The surface this antibody Fv covers is made of a short stretch of helix, the strands beside it and several loops, one of which carries both charged residues and phenylalanines. It belongs to a Rhizobiaceae protein annotated as a beta-lactamase hydrolase-like protein with a phosphatase-like domain.

Target sequence: MSIRSIDPSFHVTGQIKPQELQAIAELGFKAVVCMRPDKEGFFQPAFDEIANSAREVGLDAHYLPVVPGSISFDQARELKAIISRQSGPILAYCASGQRCAAAYDLAKRVP

Starting Fv: VH: QVQLVQSGAEVKKPGASVKVSCKAFGYTLVIYNIHWVRQAPGQGLEWVGWIDPRDGETNYAQKFQGRVTMTRDTSISTAYMELSRLRSDDTAVYYCARLDENHTSLDIWGQGTMVTVSS VL: DIQMTQSPSSVSASVGDRVTIACRASESVVFSLNWYQQRPGKAPQLLIYAADDLQSGVPSRFSGSGSGTDFTLTINSLQPEDFATYYCQQDLYHPYTFGGGTKLEIK

Structure prediction before any mutation:
Amino acid sequence: MSIRSIDPSFHVTGQIKPQELQAIAELGFKAVVCMRPDKEGFFQPAFDEIANSAREVGLDAHYLPVVPGSISFDQARELKAIISRQSGPILAYCASGQRCAAAYDLAKRVP
Amino acid sequence: QVQLVQSGAEVKKPGASVKVSCKAFGYTLVIYNIHWVRQAPGQGLEWVGWIDPRDGETNYAQKFQGRVTMTRDTSISTAYMELSRLRSDDTAVYYCARLDENHTSLDIWGQGTMVTVSS
Amino acid sequence: DIQMTQSPSSVSASVGDRVTIACRASESVVFSLNWYQQRPGKAPQLLIYAADDLQSGVPSRFSGSGSGTDFTLTINSLQPEDFATYYCQQDLYHPYTFGGGTKLEIK
């Protein structure tokens, strides 16, 4: 799992696995945001599996799916709202973290 | 050993069609999307589109929409790209490549298929 | 479509030199940028993904940097086998688009 820090509040990574949630919590993250639509990848864990594992370790989990190439201001606005509700850093993921970073970049431009 | 093996070179006249095959070895075809990229002689790389071998869903660059058809036969681990109404500027090497979904990059490429369109 | 511009179009360098190749996107692709090496007569091979991540099996003398619109591929201590054409490619938006290539000649 290769985490890229965008800023202190927002970090991105590629697809995570349920067994990685404990390590994510130990790194100090307060929430994970899944920006990958379910069933996009052949071996992709369902969001519900990630959310169940997150709950077990005290992490919030949010589902905000973004189809590649289709990032919108509404999705960016929702991401901004999710971030504003957290008391610490967020780890967002998709297939590679690229959509997450693009969505965050757009979120910084919305009111 | 993971590899993609493509069909042999083709010579076509303008107006004809060509169908290039791409057979997967050493992994299960349906796991990864297959992308097609072409390269005209002495030129750079141009993305044509992709196919999801699981359900046959495709995405084509607008430039090729209406002339390209991508298909697959999972029983023989093979993807196909067909380009119709060929023109001389379709002369190129056509590559298939596997998308690594974890990194969204083309990590395994076929050897390429030269398609020559001569009037 | 995102236009990808590479410079220089060609470069001639000696074994042991440090070579830098630039890639500029017409719009931000954040870090969604890959680098490929294509040796003469061969298919492209992935070198770098996500702007700065080295593909498995690629020598550590290759590195990538940049984000947004400006990206760089660096080859430290150039080797004879590095004679090839190098392409950048963005994968954030369809259609995927490639740079025009940089031909590296070892002399």

All structures and binding effects here come from computation, not measurement. Numbering runs sequentially along each chain, without an antibody scheme. Binder residues are marked VH or VL, and unmarked ones are the target's.

At the start, VH covers the loop bearing E40, F42 and F43, while VL lies across helix residues Q98, A101 and A102 and reaches R4 and V12 on the strands. Each mutant is made from, and compared with, the best design so far, which we call the template.

We begin with VH V30L in CDR-H1, where the valine rests against F42. The swap is predicted to leave the Fv a weaker binder, so valine stays. The mutant cannot be placed reliably on the target, and we can only suppose that leucine is too long for the space.

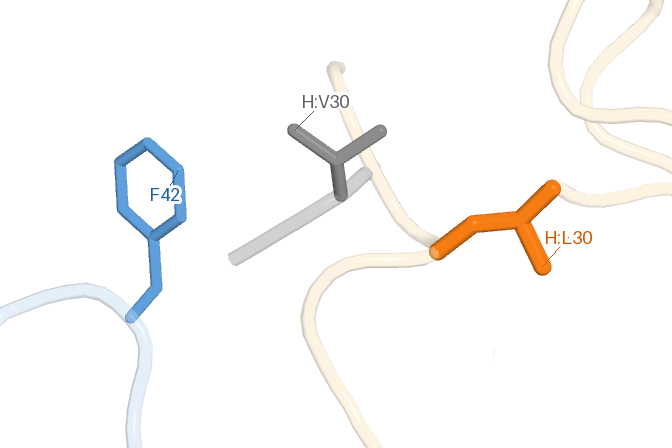
VH V30L beside F42, with the old side chain gray, the new one orange and the target's residues blue. These views use one predicted model apiece and draw its polar contacts as dashes; only those that persist from model to model count as bonds in the text.

VL F31V changes a CDR-L1 phenylalanine that spans strands and helix, touching R4, V12, G97, Q98 and A101. In the model this disfavors binding, and the template is unchanged. There is no dependable structure, but valine probably cannot cover what the ring does.

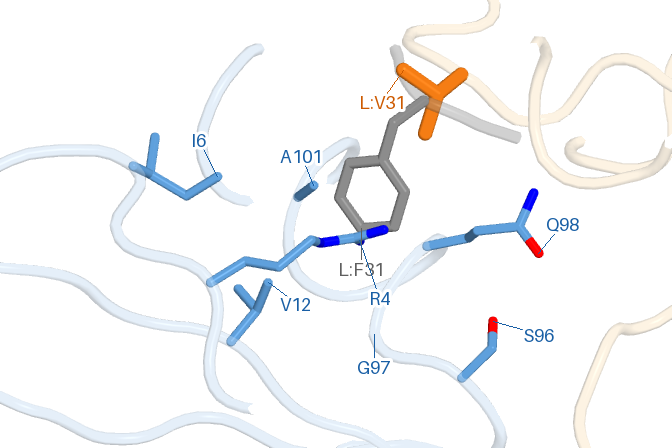
VL F31V among R4, V12, G97, Q98 and A101.

In CDR-L3, VL D91N replaces an aspartate that hydrogen-bonds to Q98. By prediction, this mutant looks like a far better binder than the template, and it takes over that role. Asparagine keeps the bond to Q98, while the VL A50 backbone loses its bond to R4. The contacts alone do not explain the gain; perhaps a neutral amide costs less to bury than a carboxylate.

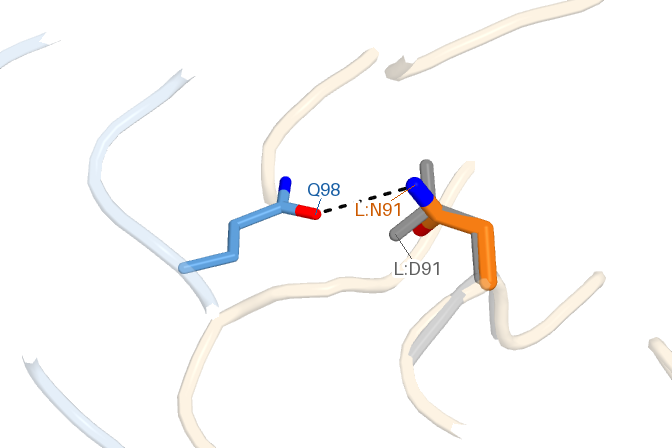
VL D91N next to Q98.

VL N91Y exchanges that asparagine, with its bond to Q98, for tyrosine. The result is expected to be a far weaker binder, and asparagine is retained. No trustworthy complex emerges, plausibly because the ring overfills a site suited to a small polar group.

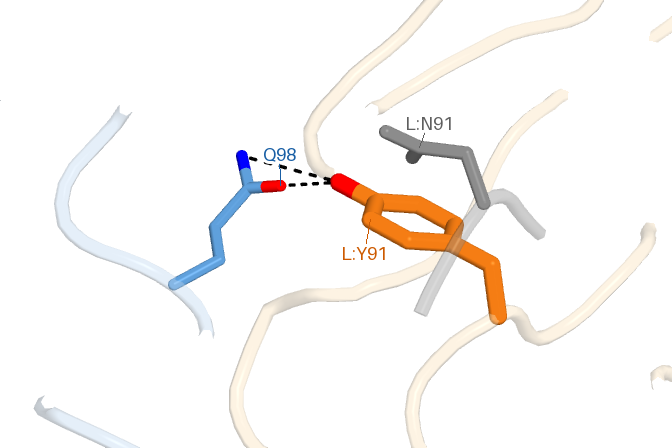
VL N91Y, shown with Q98.

VL S32T alters a CDR-L1 serine that lies against Q98 and hydrogen-bonds to it. The swap is computed to disfavor binding and is dropped. Threonine still touches Q98, but neither it nor VL N91 now bonds to the glutamine. The added methyl may nudge Q98 out of position.

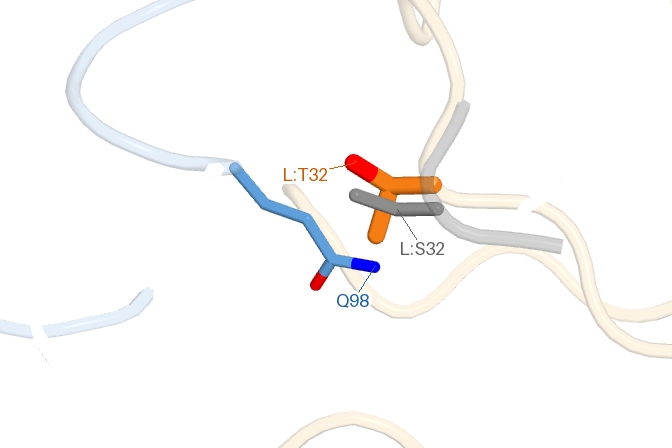
VL S32T alongside Q98.

VL L92Y puts tyrosine in place of a CDR-L3 leucine that, in this template, contacts A102. The mutant looks far worse in prediction, so leucine remains. Its placement is uncertain, though a bulky ring seems likely to crowd the helix.

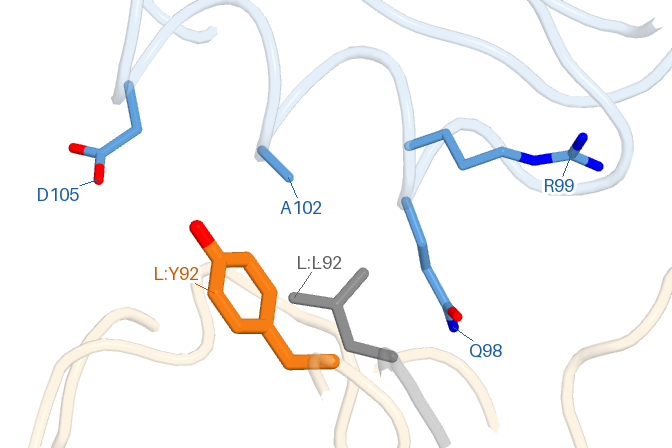
VL L92Y facing Q98, R99, A102 and D105.

VL S32A returns to the serine that touches and hydrogen-bonds to Q98, this time removing its hydroxyl. That leaves the Fv a stronger predicted binder and gives us a new template. Alanine still sits against Q98. Since threonine and alanine both give up the hydrogen bond yet fare oppositely, small size probably matters more here than the bond.

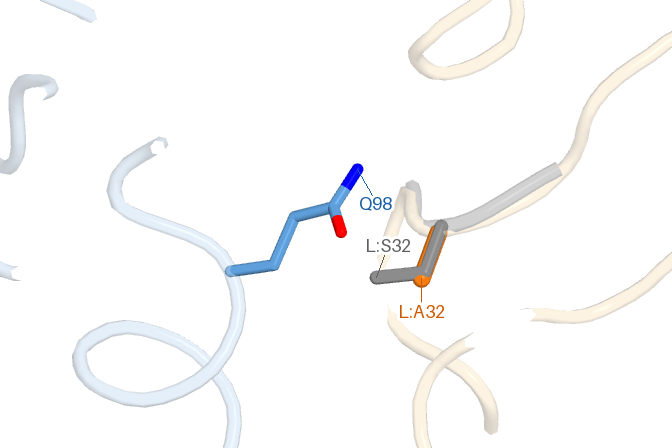
VL S32A next to Q98.

VL L92Q makes a polar residue of the leucine, which now touches both Q98 and A102. This disfavors binding in the model and is not kept. Glutamine reaches only A102, and VL V30 loses its own contact with that alanine. Taken with the tyrosine result, this suggests a preference for a medium-sized aliphatic side chain.

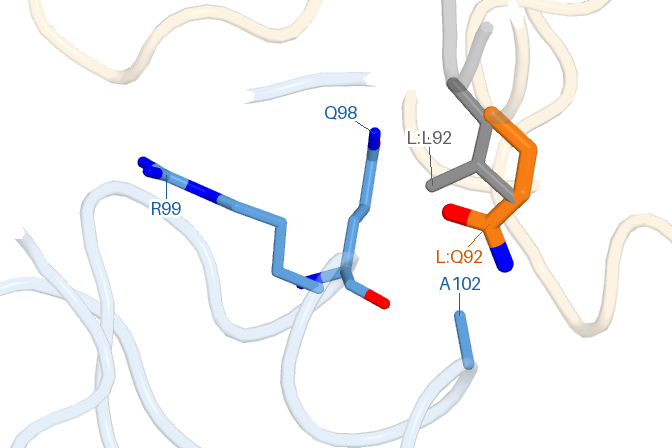
VL L92Q with Q98, R99 and A102.

VL S28E lengthens a CDR-L1 serine that only grazes D105. The mutant's predicted binding looks neither better nor worse than the template's, so serine stays. Glutamate makes fuller contact with D105 but brings like charges together, and the effects may cancel.

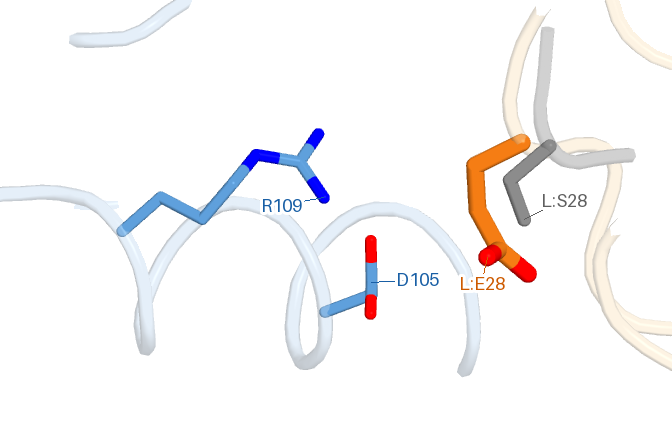
VL S28E near D105 and R109.

VL F31I substitutes isoleucine for the ring lying against R4, V12, Q98 and A101. It leaves the Fv a far weaker binder by computation and is set aside. The model settles on no clear arrangement. As with valine, a branched aliphatic group seems a poor substitute for a broad, flat ring.

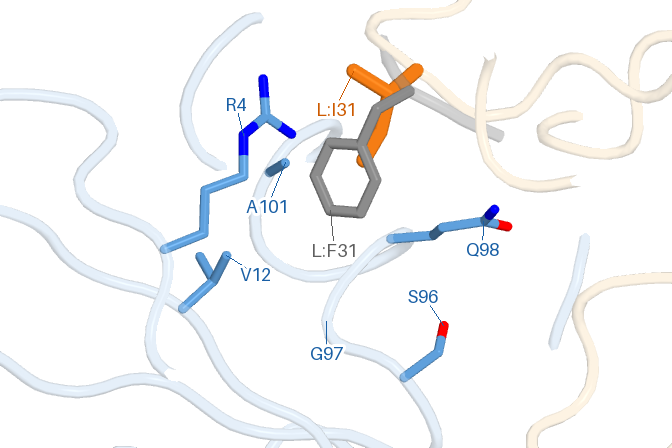
VL F31I amid R4, V12, Q98 and A101.

In CDR-H2, VH R54D reverses the charge of an arginine that leans on F42 and hydrogen-bonds to the backbone of K39, E40 and G41. The swap is predicted to disfavor binding, so arginine is kept. Aspartate retains the F42 contact but loses the backbone bonds, presumably because it is short and lacks arginine's hydrogen-bond donors.

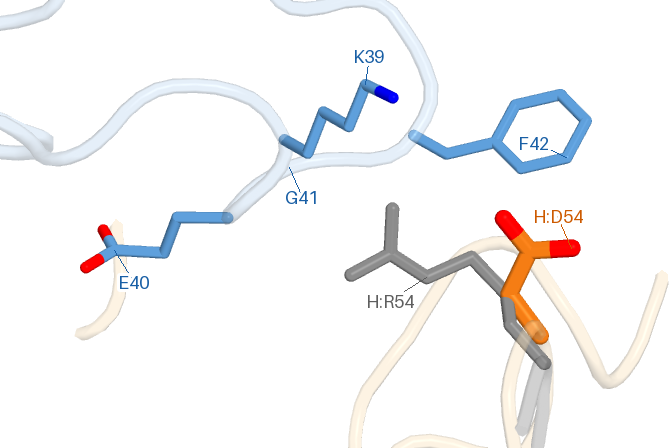
VH R54D beside K39, E40, G41 and F42.

VL F31W enlarges the ring that meets R4, V12, Q98 and A101. As modelled, the mutant binds about as well as the template, which keeps phenylalanine. Tryptophan holds those contacts and adds G97, while VL V30 gains contact with Q98. There appears to be room for a larger aromatic, but little reward.

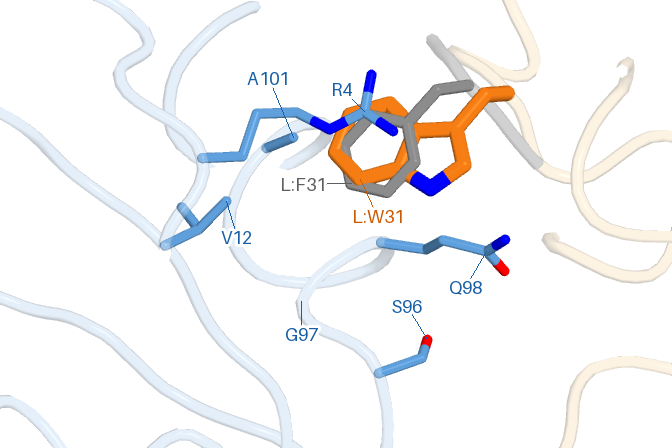
VL F31W with R4, V12, G97, Q98 and A101.

VH D52R changes a CDR-H2 aspartate that has no consistent contact with the target. The swap yields a stronger predicted binder, which becomes the template. Arginine only brushes K39 and E40, while VH R54 loses its bond to G41 and VL L92 its contact with Q98. Direct contacts hardly account for the gain; a better charge match with E40 is one possibility.

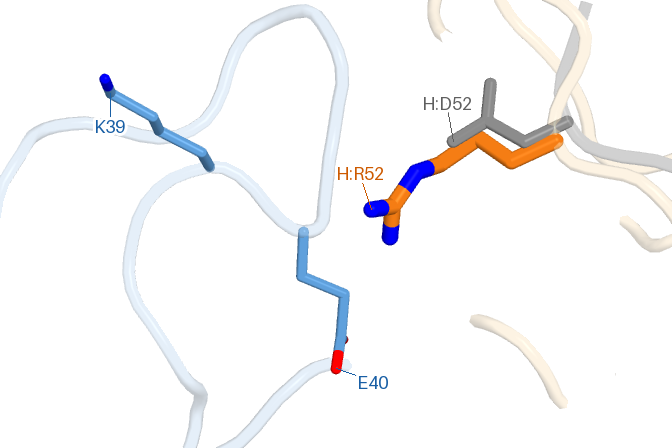
VH D52R near K39 and E40.

VL F31Y adds a hydroxyl to the phenylalanine, which here touches R4, Q98 and A101. Its computed influence on binding is neutral, and it is not carried forward. Tyrosine contacts R4 and Q98 and hydrogen-bonds to the backbone of G97 and Q98, but leaves A101. The new bonds may merely repay the lost packing and the cost of burying a hydroxyl.

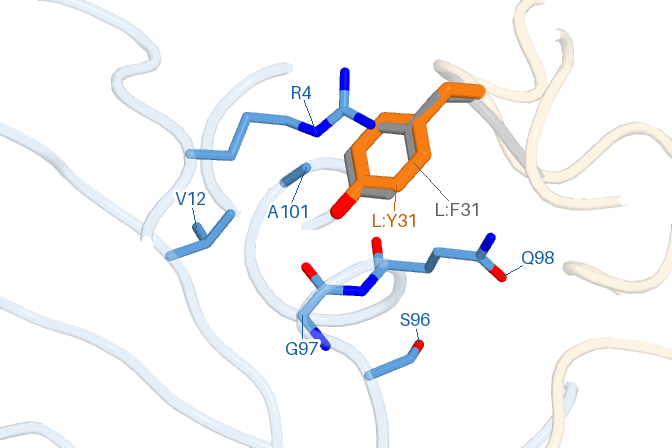
VL F31Y among R4, G97, Q98 and A101.

In CDR-H3, VH H103D replaces a histidine resting against E40 and A95. In the model this mutant looks like a better binder than the template, and it is adopted. Aspartate keeps the A95 contact, and VL L92 regains Q98. The new negative charge close to E40 ought to be unfavorable, so the local contacts do not explain the result, though a small resettling of the interface might.

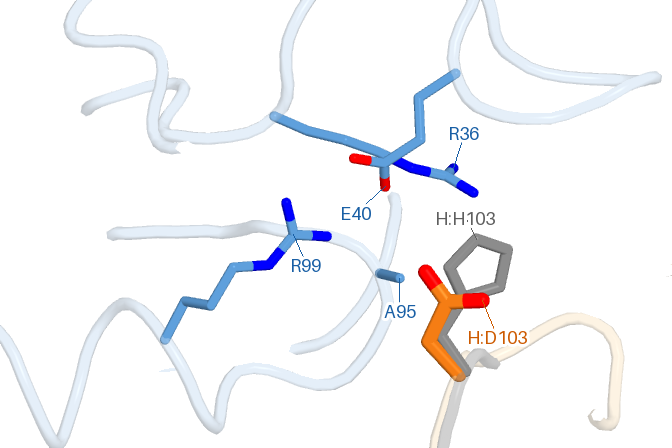
VH H103D with R36, E40, A95 and R99.

The best design overall thus carries VH D52R/H103D and VL S32A/D91N. It is predicted to bind far better than the start, and its interface is modelled with confidence.

Final Fv: VH: QVQLVQSGAEVKKPGASVKVSCKAFGYTLVIYNIHWVRQAPGQGLEWVGWIRPRDGETNYAQKFQGRVTMTRDTSISTAYMELSRLRSDDTAVYYCARLDENDTSLDIWGQGTMVTVSS VL: DIQMTQSPSSVSASVGDRVTIACRASESVVFALNWYQQRPGKAPQLLIYAADDLQSGVPSRFSGSGSGTDFTLTINSLQPEDFATYYCQQNLYHPYTFGGGTKLEIK

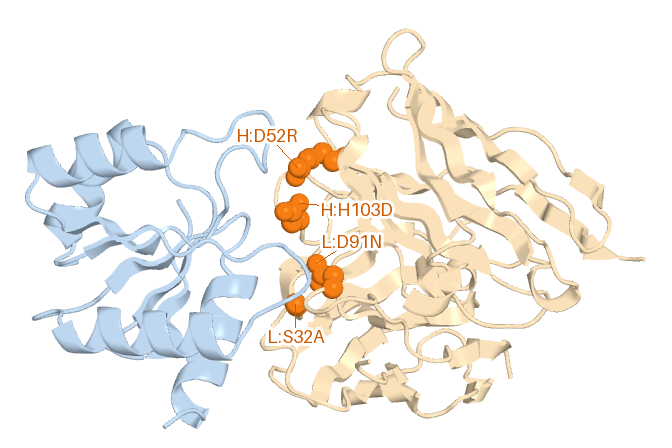
The whole final complex, with the target pale blue, the binder pale orange and the side chains that differ from the start as orange spheres.

What the predictions favor on this target is a close, uncrowded fit around Q98: alanine at VL 32 and a small neutral amide at VL 91, although the amide's bond to Q98 is not evident in the final model. They favor an aromatic ring at VL 31, between R4 and the helix, with phenylalanine, tyrosine and tryptophan about equal, and leucine at VL 92 against A102. Along the K39 to F43 loop, they favor compact valine at VH 30, arginine at VH 54 to bond to the backbone, and arginine over aspartate at VH 52. Aspartate is preferred to histidine at VH 103 for unclear reasons.

The choices to avoid, by the same predictions, are branched aliphatics at VL 31, threonine at VL 32, aspartate or tyrosine at VL 91, glutamine or tyrosine at VL 92, leucine at VH 30 and aspartate at VH 54.